Biochemist: Which surface of this RelE/ParE family toxin from Acidobacteriota does our antibody Fv cover?
The target is MAYRVKISARAERDLMEIYEHIRAEESERAKNWYFGLGETILSLHNMPGRCPTAPENRKLRQLLYGNKPNVYRLIFRITRKSSHVDVLHIRHGARSQFRISDIK
The starting Fv is VH: EVQLVQSGAEVKKPGESLKISCKGSGYNSTYHWIGWVRQMPGKGLEWMGVINFYNSDTRYSPSFQGQVTISADKSISTAYLQWSSLKASDTAMYYCARSFYFLFLPFGPMNLDVWGKGTTVTVSS VL: QSVLTQPPSASGTPGQRVTISCSGSSSNIEGTPFYWYQQLPGTAPKLFIYRNNKRRSGVPDRFSGSKSGTSASLAISGLRSEDEADYYCAASDKSTRTGVFGTGTKVTVL

Computed backbone of the complex, before any changes:
Amino acid sequence: MAYRVKISARAERDLMEIYEHIRAEESERAKNWYFGLGETILSLHNMPGRCPTAPENRKLRQLLYGNKPNVYRLIFRITRKSSHVDVLHIRHGARSQFRISDIK
Amino acid sequence: EVQLVQSGAEVKKPGESLKISCKGSGYNSTYHWIGWVRQMPGKGLEWMGVINFYNSDTRYSPSFQGQVTISADKSISTAYLQWSSLKASDTAMYYCARSFYFLFLPFGPMNLDVWGKGTTVTVSS
Amino acid sequence: QSVLTQPPSASGTPGQRVTISCSGSSSNIEGTPFYWYQQLPGTAPKLFIYRNNKRRSGVPDRFSGSKSGTSASLAISGLRSEDEADYYCAASDKSTRTGVFGTGTKVTVL
Repeated sequence: MAYRVKISARAERDLMEIYEHIRAEESERAKNWYFGLGETILSLHNMPGRCPTAPENRKLRQLLYGNKPNVYRLIFRITRKSSHVDVLHIRHGARSQFRISDIK
Repeated sequence: EVQLVQSGAEVKKPGESLKISCKGSGYNSTYHWIGWVRQMPGKGLEWMGVINFYNSDTRYSPSFQGQVTISADKSISTAYLQWSSLKASDTAMYYCARSFYFLFLPFGPMNLDVWGKGTTVTVSS
Repeated sequence: QSVLTQPPSASGTPGQRVTISCSGSSSNIEGTPFYWYQQLPGTAPKLFIYRNNKRRSGVPDRFSGSKSGTSASLAISGLRSEDEADYYCAASDKSTRTGVFGTGTKVTVL
């Protein structure tokens, strides 16, 4: 069964922040990485229930994208009755204090 | 390096058909959009439309809807602009430009970061 | 369809500040970012300012952009002869999800 993927206003801001942070306009590698994030979000069209529940709230699910130390968590909710997924947050790793300088 | 290579200049007569091309290289074209921009002699820039190679989503300016066809061949990273019957008023420079525009970004198609050199189209009797 | 109106021309002497306005005709442009393009004679346009006020790599810092509502402004401080070109603002129409170029401004260095 295919689900419609919806992006919340908060998740849109998170996507904008990531786009700016990686300086995507200035790096083909960053653009390709960002497209990979988009592909990962779209994968929730299929079998979103495959993803584990979020530790913070068992009614939500999470999907990871990237490699340490640059891993992002897609936090989303499945509504089976209307066959849609709401992407609510896209957060850097499990630690909100994780700094770019701690990478590499 | 990232490039958009456009097909050569065209001299045509009214009523003839035409298809011009824009080939991308040096990047993954699947995840980018190609926009077409008209500039009539001595005039400003006019946004004609845009196409996404990923899913072939195509959008036209209302002024150009039904007047031209924008298409793509993903296998060779090439976008096309075509007319079924040219008019003298189609005489212009036509640019293609690449946009980093993804469905989840609220920016629209105007972040045109790489441009072709243009194709001159002259339509005269 | 949204329209972005610019003055047809602007001029200054070397060293002066020149400002180019870009006025949107519709609230459908509000909330979308503005872009600025420079077009030297006989060449393709180049992206100079993206997302309202950010300079593209290689663009001199004497170029700056700003936005207020449906309007935008490009300022060129310390005008140089090499800045003589046509300048276009650009934005998106949220309603149609299409792009719009401004009417263009020819900058002349006296």

Structural biologist: A largely helical face. Target Leu15, Met16, Tyr19, Tyr34, Phe35 and Leu42 form a hydrophobic patch, alongside Lys31 and the acidic Glu20, Glu25, Glu28 and Glu39. Numbering is sequential along each chain, and binder residues carry VH or VL. All structures and binding effects here are computed, not measured, and may be mistaken.

Biochemist: How would you characterise binding with VH Y31N/F100D/F104L?

Structural biologist: Impaired, by prediction. Originally VH Tyr31 lies against target Phe35 and Glu39, VH Phe100 against Tyr19, Lys31, Tyr34 and Phe35, and VH Phe104 against Leu15. The variant has no reliable pose. Removing these rings plausibly costs hydrophobic contact, but their effects cannot be separated.

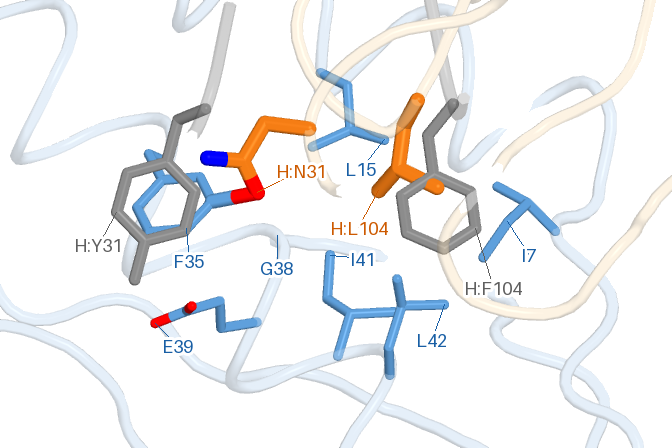
VH F104L and Y31N near target Leu15, Phe35 and Glu39, with old side chains gray, new ones orange and target residues blue. Only one of the repeated predictions is pictured each time, with dashes for its possible hydrogen bonds; the text follows the consensus of the predictions, so the two can differ.

Biochemist: Would VL R97G make the binder better?

Structural biologist: Probably, yes, and it becomes the incumbent, our best so far. Neither residue at this CDR-L3 position holds a target contact, so any effect is presumably indirect. VH Tyr101 and VH Leu103 gain target Phe35, and VH Phe102 gains Tyr19, which VL Arg51 releases.

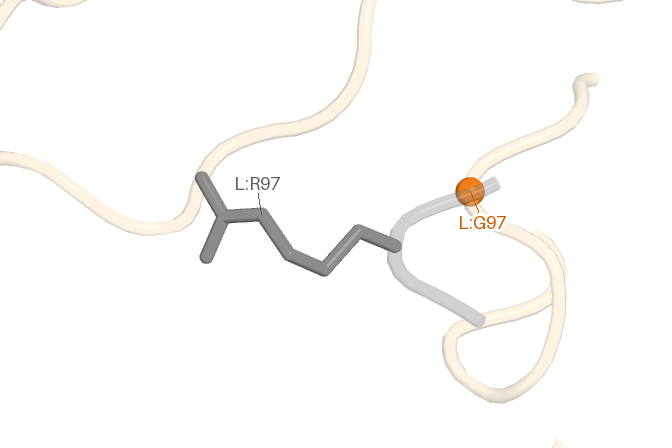
VL R97G, with no target residue near enough to draw.

Biochemist: Were it to carry VH Y101N/F102N/L105F, how would it fare?

Structural biologist: Likely better than the incumbent, which it replaces. In CDR-H3, VH Asn101 keeps the tyrosine's contact with target Phe35. VH Asn102 gives up Tyr19 and Glu25 and just grazes Tyr34, while VH Phe105 holds none of the leucine's contacts with Leu15, Met16 and Tyr19. Those losses hardly explain a gain, though VH Tyr54 takes over from VH Tyr31 in hydrogen bonding to Glu39.

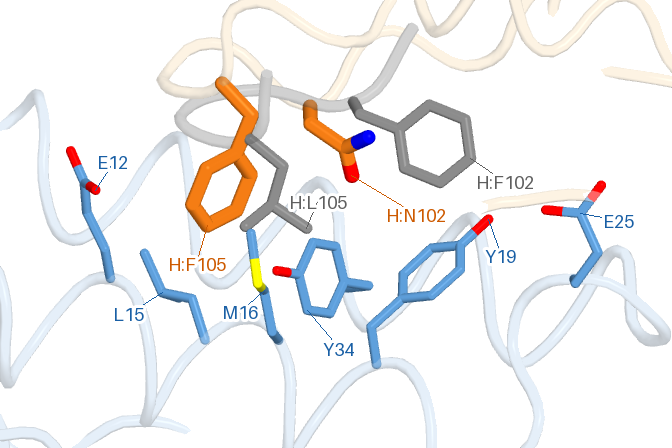
VH L105F and F102N with target Leu15, Met16, Tyr19, Glu25 and Tyr34.

Biochemist: True or false: adding VH H32F weakens binding.

Structural biologist: False; it is predicted to bind more tightly and is carried forward. The CDR-H1 histidine only brushes target Glu28 and Lys31, whereas phenylalanine rests against Lys31, perhaps favoring the lysine's hydrocarbon stem. VL Tyr50 also gains a hydrogen bond to Glu26 and VH Phe104 reaches Leu15, although hydrogen bonds to Glu25 and Glu39 disappear.

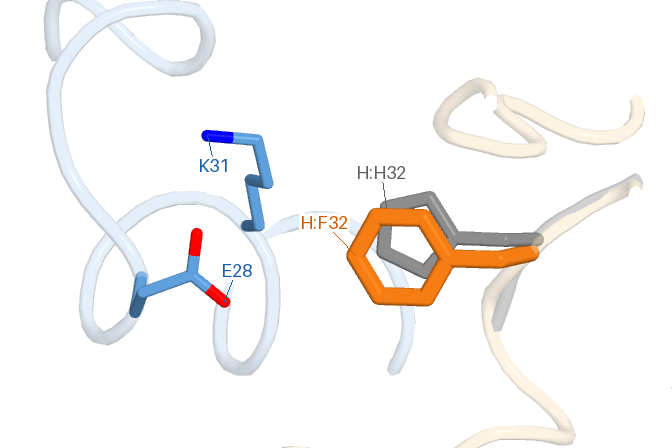
VH H32F beside target Glu28 and Lys31.

Biochemist: Is VH S99G/N101D/F107N tolerated without loss of affinity?

Structural biologist: No, predicted affinity falls. VH positions 99 and 107 have no steady contact before or after, but VH Asp101 nearly loses the asparagine's contact with target Phe35. VH Leu103 leaves Gly38 and VH Phe104 leaves Leu15. The added charge or a more flexible loop could be responsible.

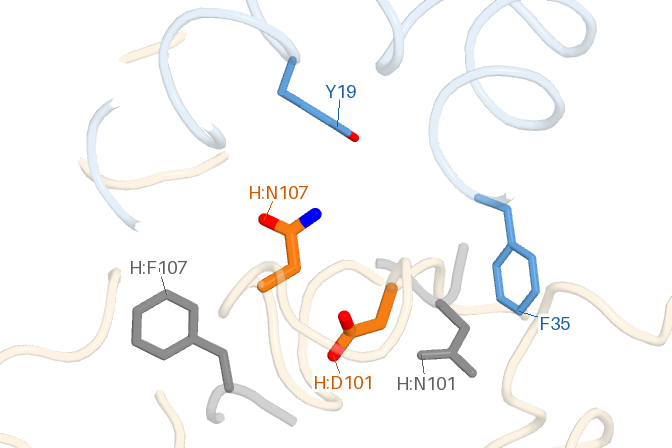
VH N101D and F107N with target Tyr19 and Phe35.

Biochemist: Does VH G108F make the binder stick better?

Structural biologist: No, modelled binding is much worse. The glycine has no steady contact; the ring reaches target Met16, while VH Tyr54 loses Glu39. Bulk might disturb CDR-H3, but the contacts do not explain so large a drop.

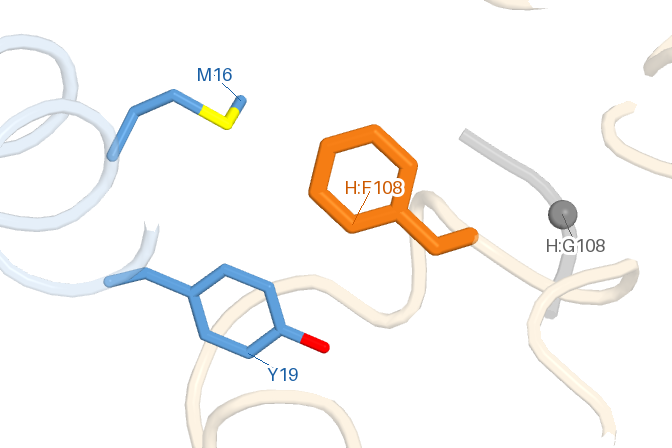
VH G108F near target Met16 and Tyr19, with the old binder laid onto the new pose.

Biochemist: What is the outcome for VL Y50K/R55K/S57P?

Structural biologist: Severely impaired binding, as computed. Framework VL Tyr50 lies against target Glu25 and Glu26 and hydrogen bonds to the latter; lysine forms a salt bridge with Glu25 but abandons Glu26. VL Lys55 loses the arginine's faint touch on Glu26, and VL Pro57, lacking an amide hydrogen, loses the serine's backbone hydrogen bond to it. Together they seem to release Glu26.

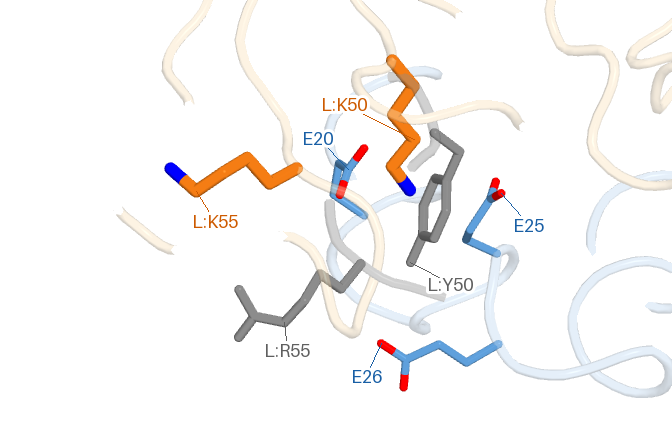
VL Y50K and R55K with target Glu20, Glu25 and Glu26.

Biochemist: Would VH N111R be an improvement?

Structural biologist: Probably not; it looks worse. The asparagine only skims target Tyr19 and Glu25, while arginine hydrogen bonds to the first and pairs with the second. However, VL Tyr50 loses Glu26, and VH Asp113 comes close to the like-charged Glu25. The new bonds may come at their neighbours' expense.

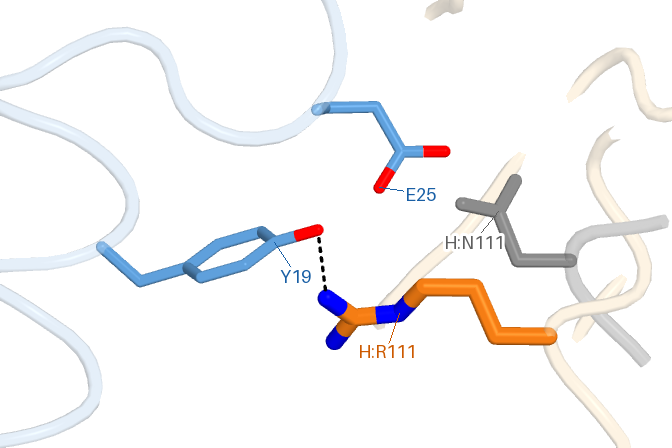
VH N111R beside target Tyr19 and Glu25.

Biochemist: How would VH R98P fare against the incumbent?

Structural biologist: Likely far worse. At the base of CDR-H3, VH Arg98 forms a salt bridge with target Glu28, despite sitting near the positive Lys31. With proline, no trustworthy pose emerges. The lost charge, the constrained backbone or both could matter.

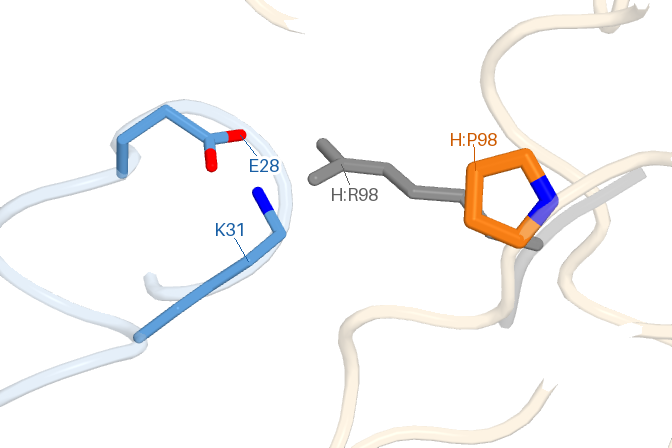
VH R98P near target Glu28 and Lys31, with the variant laid onto the earlier pose.

Biochemist: True or false: VH T58I/G108F with VL K94S binds less tightly than the incumbent.

Structural biologist: False; predicted binding is roughly equal, and the incumbent stays. None of these positions holds a target contact before or after, though VH Tyr54 again loses Glu39. Here VH Phe108 stays off Met16, so its earlier penalty apparently depends on context.

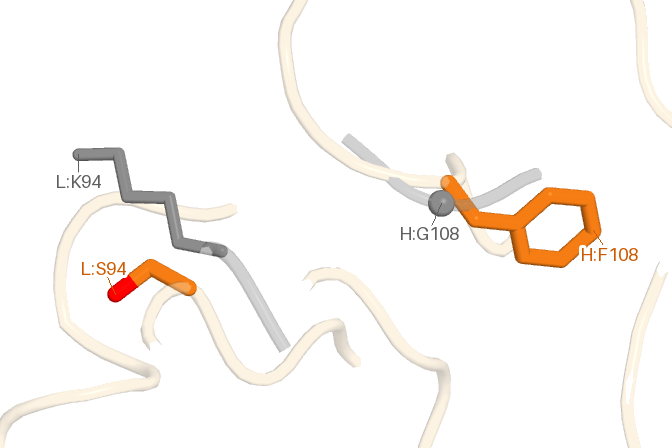
VH G108F and VL K94S, with no target residue within drawing range.

Biochemist: Is affinity preserved with VH Y27E/N102Q plus VL Y50L?

Structural biologist: No, a large loss is predicted, with no dependable pose. In the incumbent, VH Tyr27 grazes target Glu28, VH Asn102 meets Tyr34, and VL Tyr50 hydrogen bonds to Glu26. Glutamate could repel Glu28, and leucine cannot make that bond, but neither effect is isolated.

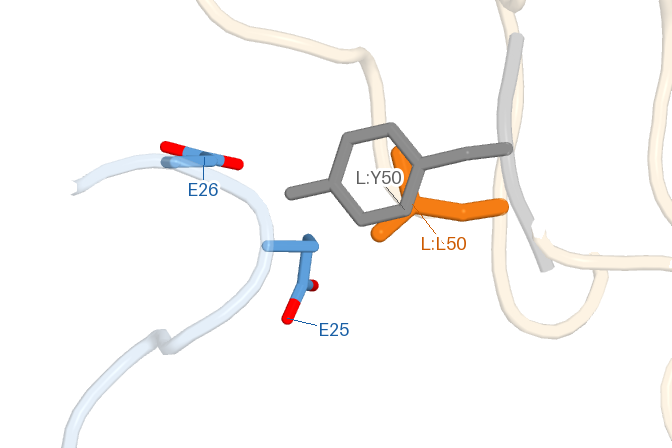
VL Y50L with target Glu25 and Glu26.

Biochemist: Does VH F100K strengthen binding?

Structural biologist: No, it is expected to weaken it greatly. VH Phe100 nestles among target Tyr19, Tyr34, Phe35 and Lys31, and with lysine the pose becomes uncertain. This lone mutation suggests that the aromatic cluster wants a nonpolar ring, despite the glutamates nearby.

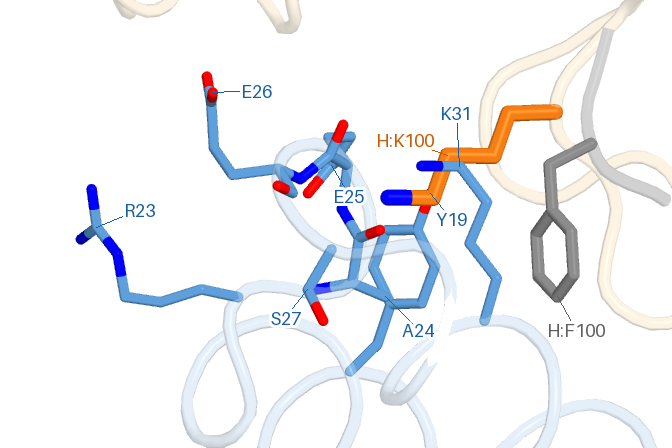
VH F100K near target Tyr19, Glu25 and Lys31, with the variant laid onto the earlier pose.

Biochemist: Characterise binding for VH F100Q/F104Y/N111D.

Structural biologist: Heavily impaired, in the prediction. VH Gln100 keeps target Lys31 and hydrogen bonds to Glu25, but loses the aromatic partners. VH Phe104 contacts Ile7, Leu15, Gly38, Ile41 and Leu42; tyrosine retains only Gly38 and Leu42, perhaps because its hydroxyl suits that greasy site poorly. VH Asp111 puts a negative charge beside Glu25, where asparagine is neutral. Any of these could contribute.

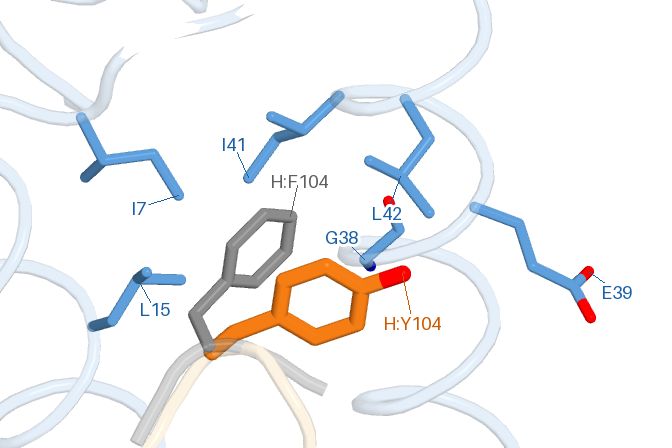
VH F104Y among target Ile7, Leu15, Gly38, Ile41 and Leu42.

Biochemist: Would VH F104Y/N111F with VL R51K help?

Structural biologist: Probably not; it looks far worse. The pose shifts, and VH Tyr104 keeps only target Leu42. VH Phe111 settles against Tyr19, which asparagine only brushes. VL Lys51 touches Met16 instead of making the arginine's salt bridges to Glu20 and Glu25, so conserving charge need not conserve contacts. The causes remain entangled.

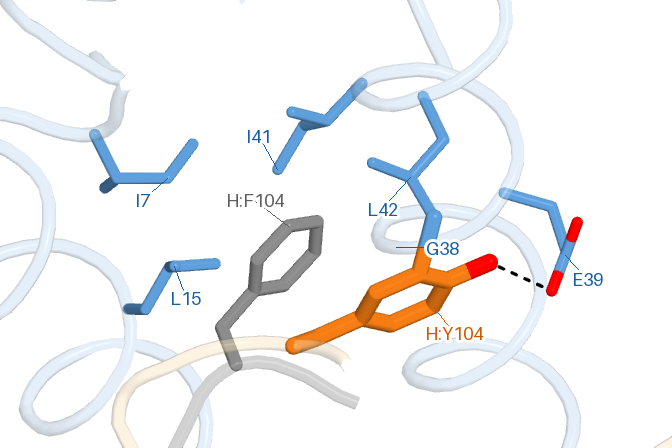
VH F104Y with target Ile7, Leu15, Glu39, Ile41 and Leu42.

Biochemist: With VH Y54V, how would the binder compare?

Structural biologist: Likely much worse than the incumbent. In CDR-H2, VH Tyr54 spans target Phe35 and Glu39; the shorter valine reaches only Phe35. Losing Glu39 is tolerated in another variant, so wider changes may count: VL Tyr50 loses Glu26, and VL Arg51 its salt bridge to Glu25.

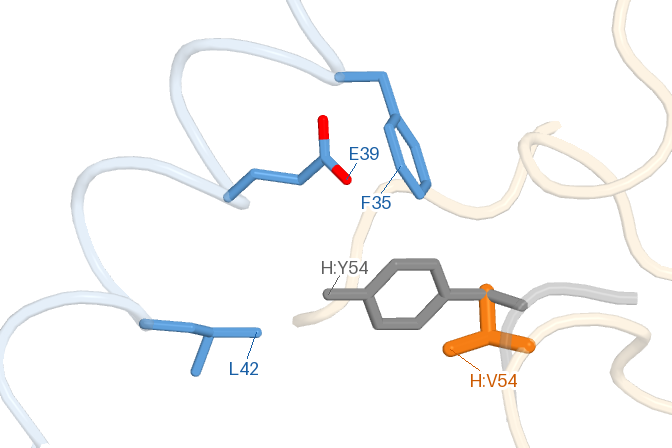
VH Y54V beside target Phe35, Glu39 and Leu42.

Biochemist: True or false: VH N111P with VL R56D/S57E loosens binding.

Structural biologist: True, and the predicted loss is large. VH Pro111 still skims target Glu25 but no longer Tyr19. In CDR-L2, the light touch of VL Arg56 on Glu26 and the backbone hydrogen bond from VL Ser57 both vanish. The acidic edge plausibly repels the new carboxylates, though proline may also distort CDR-H3.

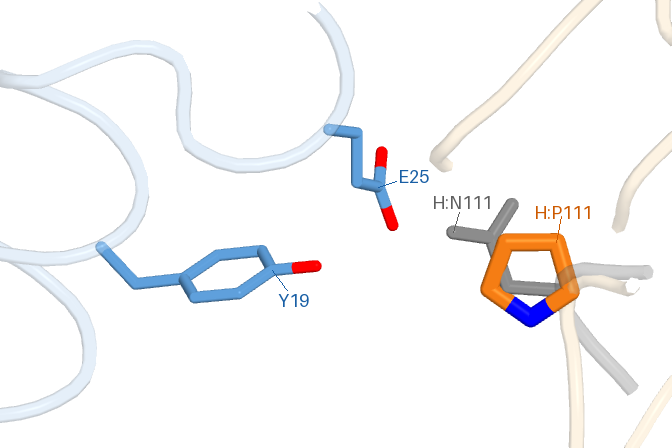
VH N111P near target Tyr19 and Glu25.

Biochemist: Which design comes out best overall?

Structural biologist: The one carrying VH H32F/Y101N/F102N/L105F and VL R97G. It is predicted to bind far better than the start, with a confidently modelled interface in which VH Phe105 now meets target Leu15 and Met16.
Its sequence is VH: EVQLVQSGAEVKKPGESLKISCKGSGYNSTYFWIGWVRQMPGKGLEWMGVINFYNSDTRYSPSFQGQVTISADKSISTAYLQWSSLKASDTAMYYCARSFNNLFFPFGPMNLDVWGKGTTVTVSS VL: QSVLTQPPSASGTPGQRVTISCSGSSSNIEGTPFYWYQQLPGTAPKLFIYRNNKRRSGVPDRFSGSKSGTSASLAISGLRSEDEADYYCAASDKSTGTGVFGTGTKVTVL

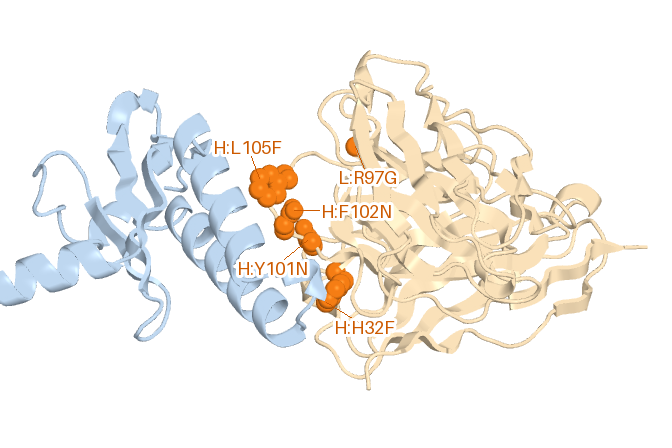
The final complex, target pale blue and binder pale orange, with side chains that differ from the start as orange spheres.

Biochemist: So what does this target want from a binder?

Structural biologist: The predictions favor a hydrophobic centre: VH Phe100 among target Tyr19, Tyr34 and Phe35, VH Phe104 against Ile7, Leu15, Ile41 and Leu42, and VH Leu103 alongside. They also favor rings around it, with VH Phe32 on Lys31 and VH Tyr54 on Phe35, while asparagine suffices at VH 101 and 102.

At the charged edge, they favor VH Arg98 pairing with Glu28, VH Asp113 with Lys31, and VL Arg51 with Glu20 and Glu25, while VL Tyr50 and the VL Ser57 backbone hydrogen bond to Glu26. They argue against polar residues at VH 100, proline at VH 98, shrinking VH Tyr54 and replacing VH Asn111. On evidence from combined mutations only, they also disfavor tyrosine at VH 104 and acids facing the glutamates. A new salt bridge offers no predicted gain here when established contacts give way.